Mutating a nanobody against a DinB superfamily protein

This site on a DinB superfamily protein from a Chloroflexota bacterium posed a problem of mixed chemistry. Tryptophans and histidines lay among acidic and basic side chains, so a binder had to cover broad rings without burying charges that lacked partners. All structures and binding effects described here were computed, and none was measured.

Target sequence: MANDEHHPQNAMSTEARSSVEEQARNDGTSDWTSLLARALTVRESWDHAAAELEESDAPSGPNDGPWSAWHVLNHVGGLAARAGEHLQAMTANGAVRQISPKEHWLGDEKSFAAVRSGAISGWDEFIGAITAATIAQAQEGSATHPAFGSFNPREFVALTLWHVGDHARQLRELRGLSEGENPGDSAGDLGRRRQTAH

Starting nanobody, numbered sequentially along the chain: QVQLQESGGGLVQAGGSLRLSCAASGSTIEDYSVGWYRQAPGKEREQVAGIPADGFTNYADSVKGRFTISRDNDTVYLQMNSLKPEDTAVYYCAASLFDGPTRRSRWDYWGQGTQVTVSS

Here is the predicted structure of the unmutated complex.
């Protein structure tokens, strides 16, 4: 924790959170067809990263913490499934949703096969909800994230894509496939541009 | 606004034990994911343990079986047993309303760190 005489890491975390919030609101101005195309691109990156994943493929290293493959699949399965449920409620009924970090897990007594299957199902539910919004007149509604505030349905999709995309990056790095950008983070291209410009 | 403060560090002989605490103030962290990190001189900071909001604990291979993360309301603990000289580092806690690992710059809150020194 260097450089700020008080709390340099807290200030950086606050700025990083504001940047993610701004990106979600900006990306959430996209129409539903564009959001679906982005979601499918992030899903493809996830599917590639998750292909042939074995329980012994734990992400362990200074960037990603000590999560196992079971933890990553369990988390993304719950996260994507709940995002699909929230989105459907918002776009079908104009519902007001509250996001809880505790809802983003499939469960603690799942086998590796079950969390792998649950991750597939969670993604299917999420993509399905976005697809439905391209076909029918989507209502509004909102989803409130305790860290980022309230989002309309398209902004919520953008926030979710950033989150699941970070886990796709995590899986790629765990498998040694590539060093990582978050495929759900449009600022990731910006970060690479900034680094090369310096 | 949450503020985190680590305590419990110090000098201990190899084979000994320490218990680190990460106390939150300003707001509750019951719903946060919390991680313990360490950084030795000249090395990258690494996460050694995590406890997501739902309590699914996880550990780096280098500390598995020796370290235990736990929580009690607004305090998260790291029990460190069978300490080795290579465990010497500054230990930090971090908290986020995101579950799971993210790049370090995306944690919402970090503590200031507590030194652990393990002598041979």

At the start, the nanobody's CDR2 lay against target W70 and W105, while CDR3 reached target F148, W162 and H163. Each trial mutated the best design so far, called the template.

Trial 1 combined A53W/F98M/R106M. In CDR2, A53 rested on target K102; in CDR3, F98 sat among target F148, W162 and H163, and R106 grazed target A16. After these mutations, predicted affinity was far lower. No reliable pose emerged, so loss of the F98 ring and crowding at position 53 were only possible causes.

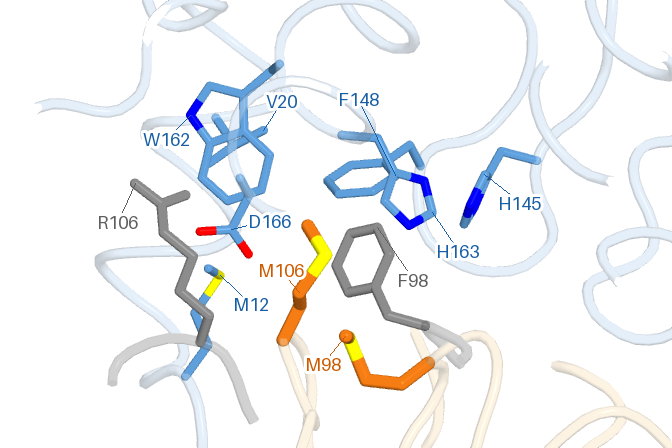
F98M/R106M near target F148, W162 and H163, with old side chains gray, new ones orange and target residues blue. Throughout, dashed lines are the polar contacts of just the one model drawn; the text follows the consensus of the predictions, so the two can differ.

Trial 2 made D31N/G100K/R106T. D31 in CDR1 formed a salt bridge with target K102, G100 in CDR3 skimmed target W67 and H167, and R106 grazed target A16. The outcome was a large loss of predicted binding. The nanobody could not be placed with confidence, and the individual effects could not be separated.

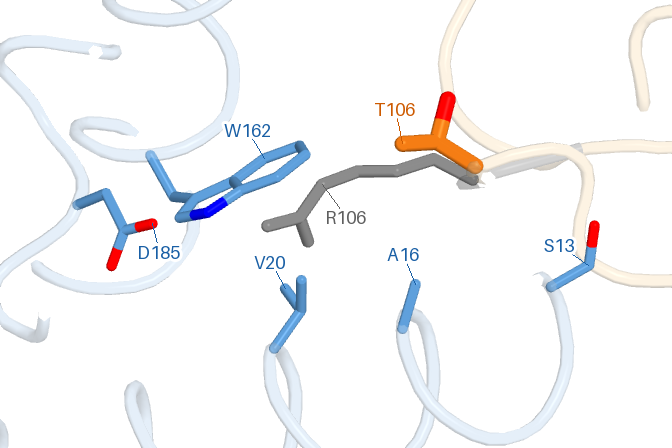
R106T beside target S13, A16 and V20.

Trial 3 introduced D54G/F56Y/R106Y/D108Y. In CDR2, D54 and F56 lay on target W105; in CDR3, R106 grazed target A16 and D108 paired with target R17. With these mutations, modelled affinity rose, and this design became the template. Y56 added a hydrogen bond to the backbone of target D108, Y106 reached target W162 and R192, and Y108 leaned on target R17. Any of these might have contributed.

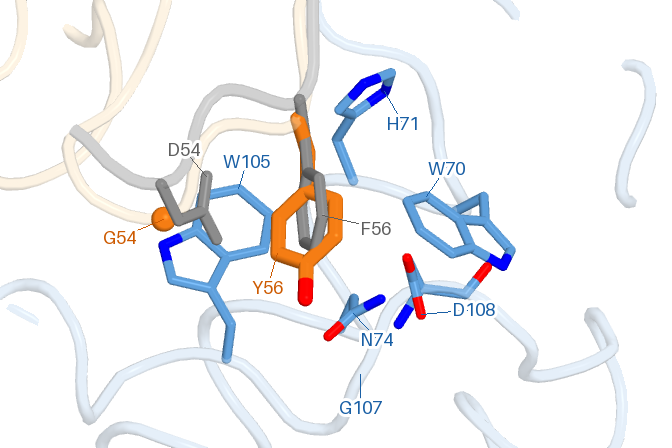
F56Y/D54G beside target W70, W105 and D108.

Trial 4 tested T57A in CDR2, where threonine made a backbone hydrogen bond to target H71. Afterward, predicted affinity was about the same, and the template stayed. A57 hardly reached that histidine, but the pose shifted and framework W110 gained contacts with target P8 and Q9, perhaps in compensation.

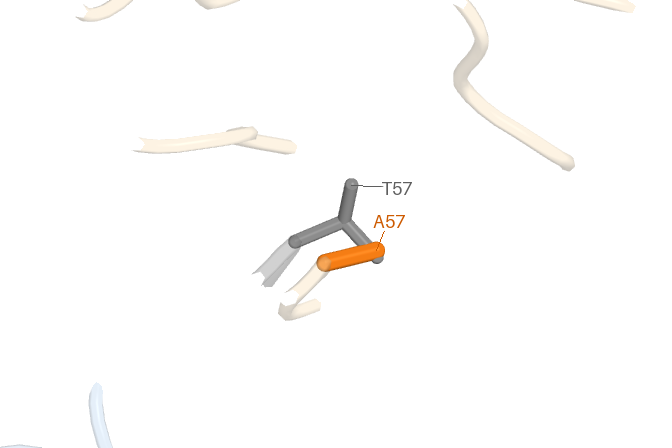
T57A, with no target residue near enough to draw.

Trial 5 made P101L in CDR3, where proline rested on target G65 and W67. The outcome was no real change in computed binding, so proline remained. Leucine lay against target W162 and D166 instead, apparently an even trade of surfaces.

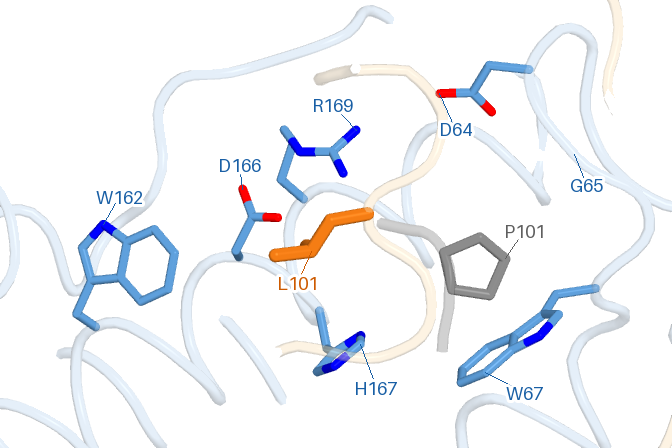
P101L among target G65, W67, W162 and D166.

Trial 6 combined G54D/Y56F/S105D/Y108D. G54 brushed target W105, Y56 bonded to the target D108 backbone, S105 in CDR3 skimmed target S13, and Y108 lay on target R17. With this set, predicted affinity held steady, and the template was retained. F56 lost the hydrogen bond but kept its packing, while binder D108 regained the salt bridge to target R17, possibly offsetting that loss.

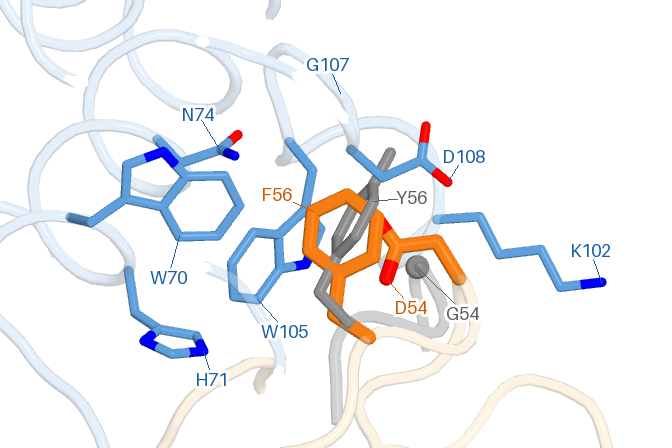
Y56F/G54D near target W70, W105 and D108.

Trial 7 tested L97Y in CDR3, where leucine covered target P146 and A147. After this mutation, modelled affinity was lower. Tyrosine met target H145 and P146, and the shifted pose separated binder Q47 from target P66 and broke the bond from binder T57 to target H71. The larger ring probably displaced the nanobody.

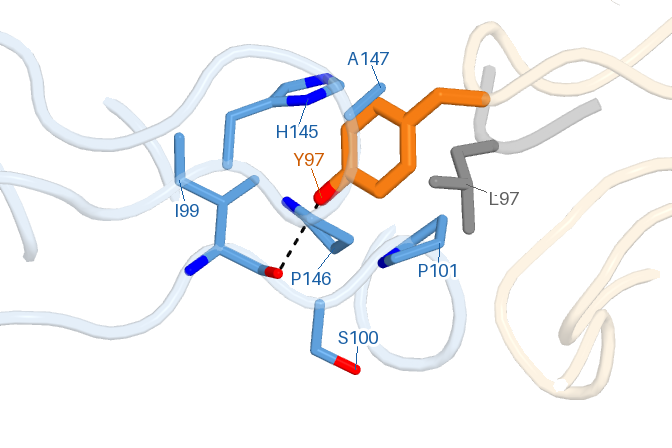
L97Y beside target H145, P146 and A147.

Trial 8 made A53T, at a CDR2 alanine touching target P101 and K102. The outcome was a gain in predicted binding, and T53 entered the template. Threonine kept that packing and hydrogen-bonded to target W105 and the backbone of target P101. Its hydroxyl seemed to satisfy nearby polar groups while adding little bulk.

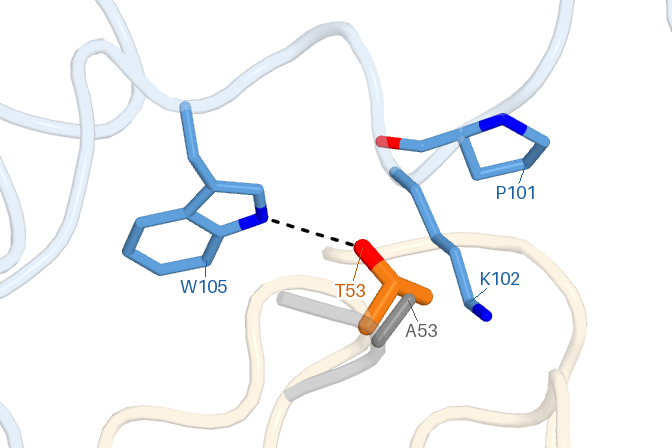
A53T with target P101, K102 and W105.

Trial 9 introduced R103D/Y106R in CDR3. R103 paired with target E173, while Y106 touched target M12 and W162 and bonded to target D166. With both replaced, computed affinity held about level, and neither mutation was kept. The salt bridge disappeared, but binder W107 settled against target A16 and V20, which may have balanced the loss.

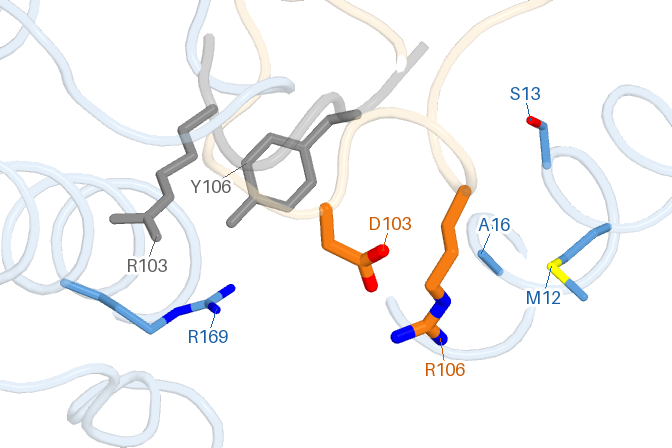
Y106R/R103D near target M12, A16 and R169, with the old binder laid onto the new pose.

Trial 10 made L97P/T102S in CDR3, where L97 touched target P146 and T102 touched target W67. After these mutations, predicted affinity was higher, and both were carried forward. P97 lay against target A147 and F148, and S102 hydrogen-bonded to target D166 and R169. Proline may have stiffened the loop and serine improved its polar fit, but neither was tested alone.

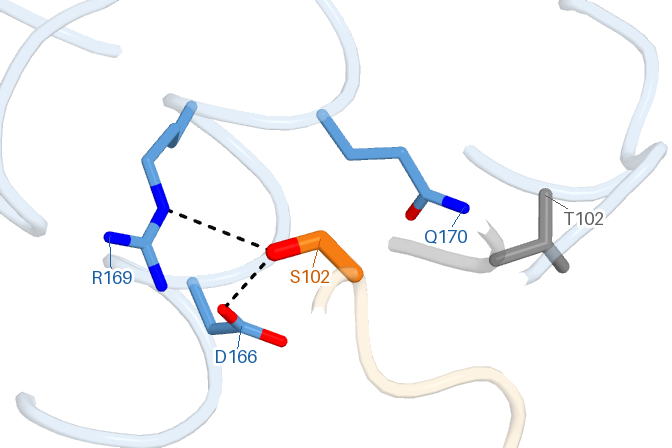
T102S near target D166, R169 and Q170, with the old binder laid onto the new pose.

Trial 11 combined S102G/Y108D. S102 held those hydrogen bonds, and Y108 now spanned target R17 and F148. The outcome was a loss of modelled binding. G102 found no lasting partner, and binder D108 only brushed target N10 and S13. Unlike in trial 6, no salt bridge replaced the ring's packing, which may have added to the cost of removing serine.

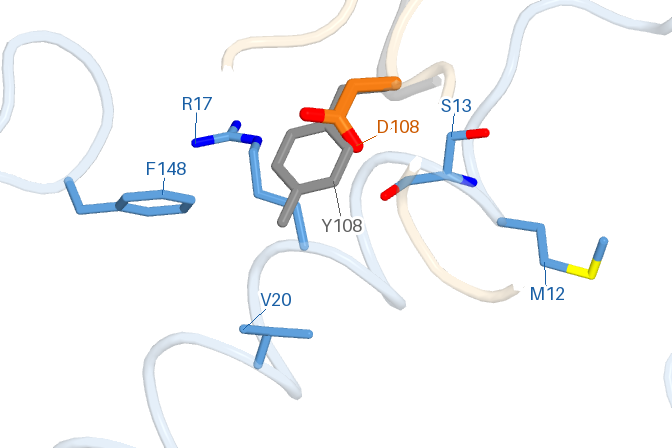
Y108D near target S13, R17 and F148.

Trial 12 introduced P52L/G100L/S105N. P52 in CDR2 rested on target W67 and W105, G100 skimmed target W67, H167 and Q170, and S105 had no regular partner. With these mutations, predicted affinity rose, giving a new template. L52 extended to target P66, and L100 fitted against target H163, D166 and H167. N105 stayed unengaged, so added packing by the leucines was the likelier explanation.

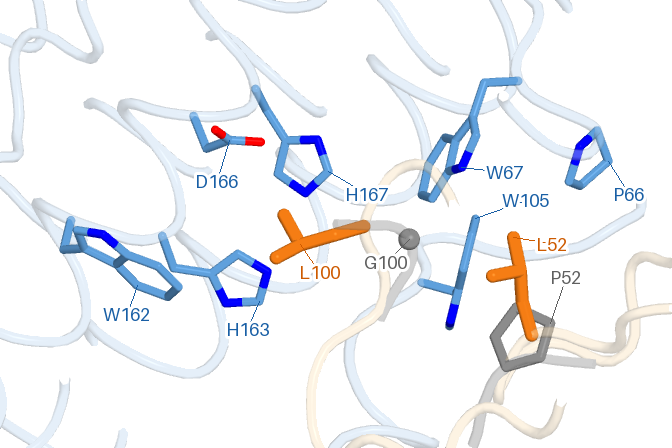
G100L/P52L among target P66, W67, W105, H163 and H167.

Trial 13 made T53A/Y108D. T53 bonded to target P101 and W105, and Y108 lay on target R17 and F148. After both mutations, computed affinity was lower. Alanine kept the packing without the hydrogen bonds, and aspartate again failed to pair with target R17. Both losses plausibly mattered, in line with trials 8 and 11.

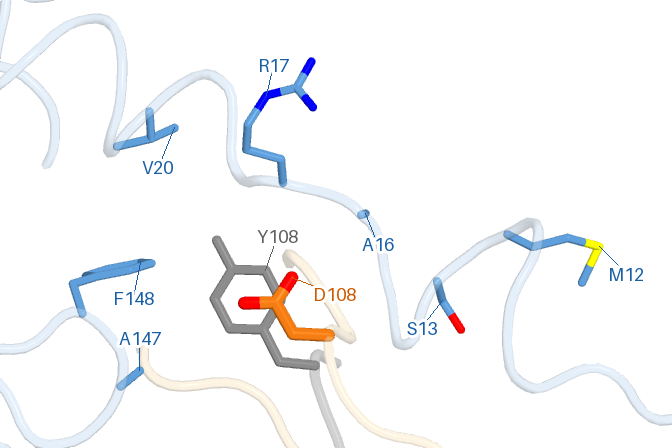
Y108D beside target S13, R17, A147 and F148.

Trial 14 tested Y106S, at a tyrosine lying on target V20 and W162. The outcome was no real change in predicted binding, and the template kept tyrosine. Serine made no persistent contact, suggesting that the ring was dispensable or that adjustments elsewhere made up for it.

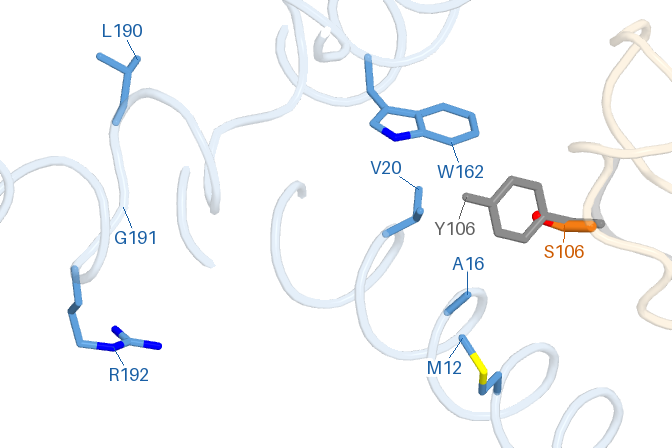
Y106S near target A16, V20 and W162.

Trial 15 combined G54Y/Y59F/N105F/Y106Q. In CDR2, G54 brushed target W105 and D108, and Y59 brushed target P62; N105 was unengaged, and Y106 lay on target V20 and W162. With this set, modelled affinity fell. Y54 gained packing on target W105 and G107, but Q106 scarcely reached the target, and binder D31 lost its bonds to target S100 and K102. Those losses may have outweighed the new packing.

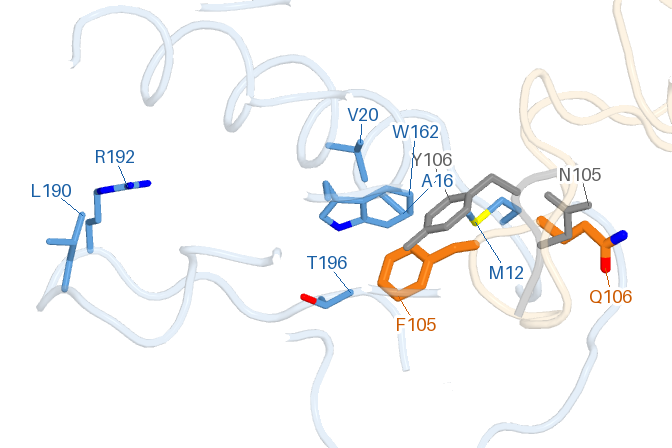
Y106Q/N105F near target M12, V20 and W162.

Trial 16 made G54I/Y59L/D99N/R103L. G54 and Y59 had the same light contacts. D99 in CDR3 hydrogen-bonded to target W105 and made backbone bonds to target H75 and H167, while R103 paired with target D64, E173 and E179. After these mutations, predicted affinity was far lower. No credible pose remained to inspect. Since replacing R103 had been tolerated in trial 9, D99N was a reasonable suspect, although the arginine had gained partners since then and no mutation was isolated.

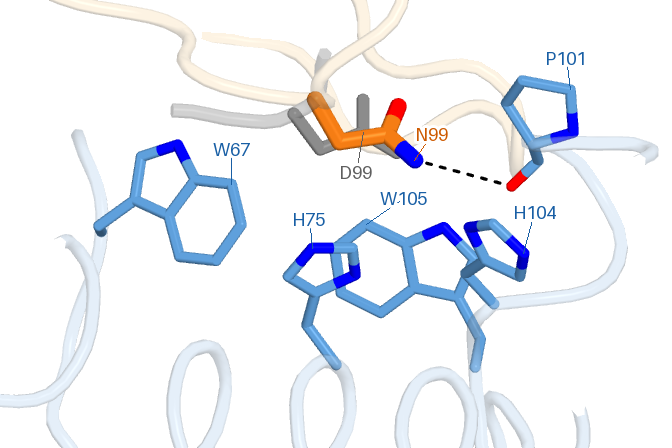
D99N among target W67, H75 and W105.

The best design came from trial 12 and was predicted to bind far better than the start, with a confidently modelled interface. It carried P52L/T102S/G100L at newly shaped contacts, together with A53T/D54G/F56Y/L97P/S105N/R106Y/D108Y.

Final sequence: QVQLQESGGGLVQAGGSLRLSCAASGSTIEDYSVGWYRQAPGKEREQVAGILTGGYTNYADSVKGRFTISRDNDTVYLQMNSLKPEDTAVYYCAASPFDLPSRRNYWYYWGQGTQVTVSS

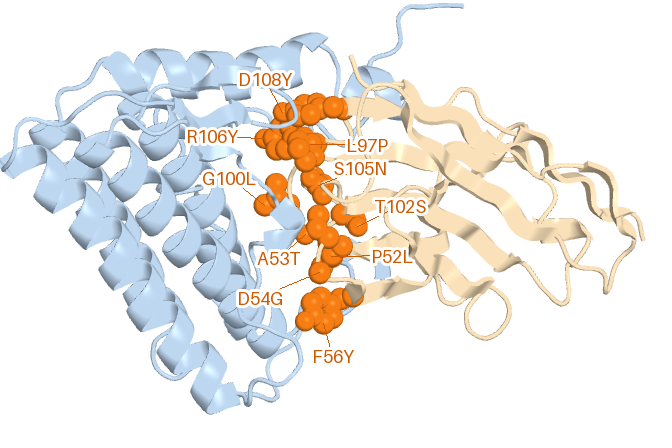
The whole final complex, with the target pale blue, the binder pale orange and side chains that differ from the start as orange spheres.

The predictions favored a CDR2 that covered target W67, W70 and W105, using leucine at 52, an aromatic ring at 56 and a small hydroxyl-bearing side chain at 53, the only gain traced to a single mutation. In CDR3 they favored compact proline at 97, leucine at 100 against target H163 and H167, a small polar residue at 102, and tyrosine at 108 across target R17 and F148. Binder D31, F98 and D99 supplied a salt bridge, aromatic packing and hydrogen bonds, respectively, and were present in every confidently placed design, though each was only mutated alongside others. Binder positions 105 and 106 appeared more forgiving. The predictions argued against tyrosine at 97 and, less directly, against tryptophan at 53, lysine at 100, glycine at 102, and aspartate at 108 when it could not reach target R17.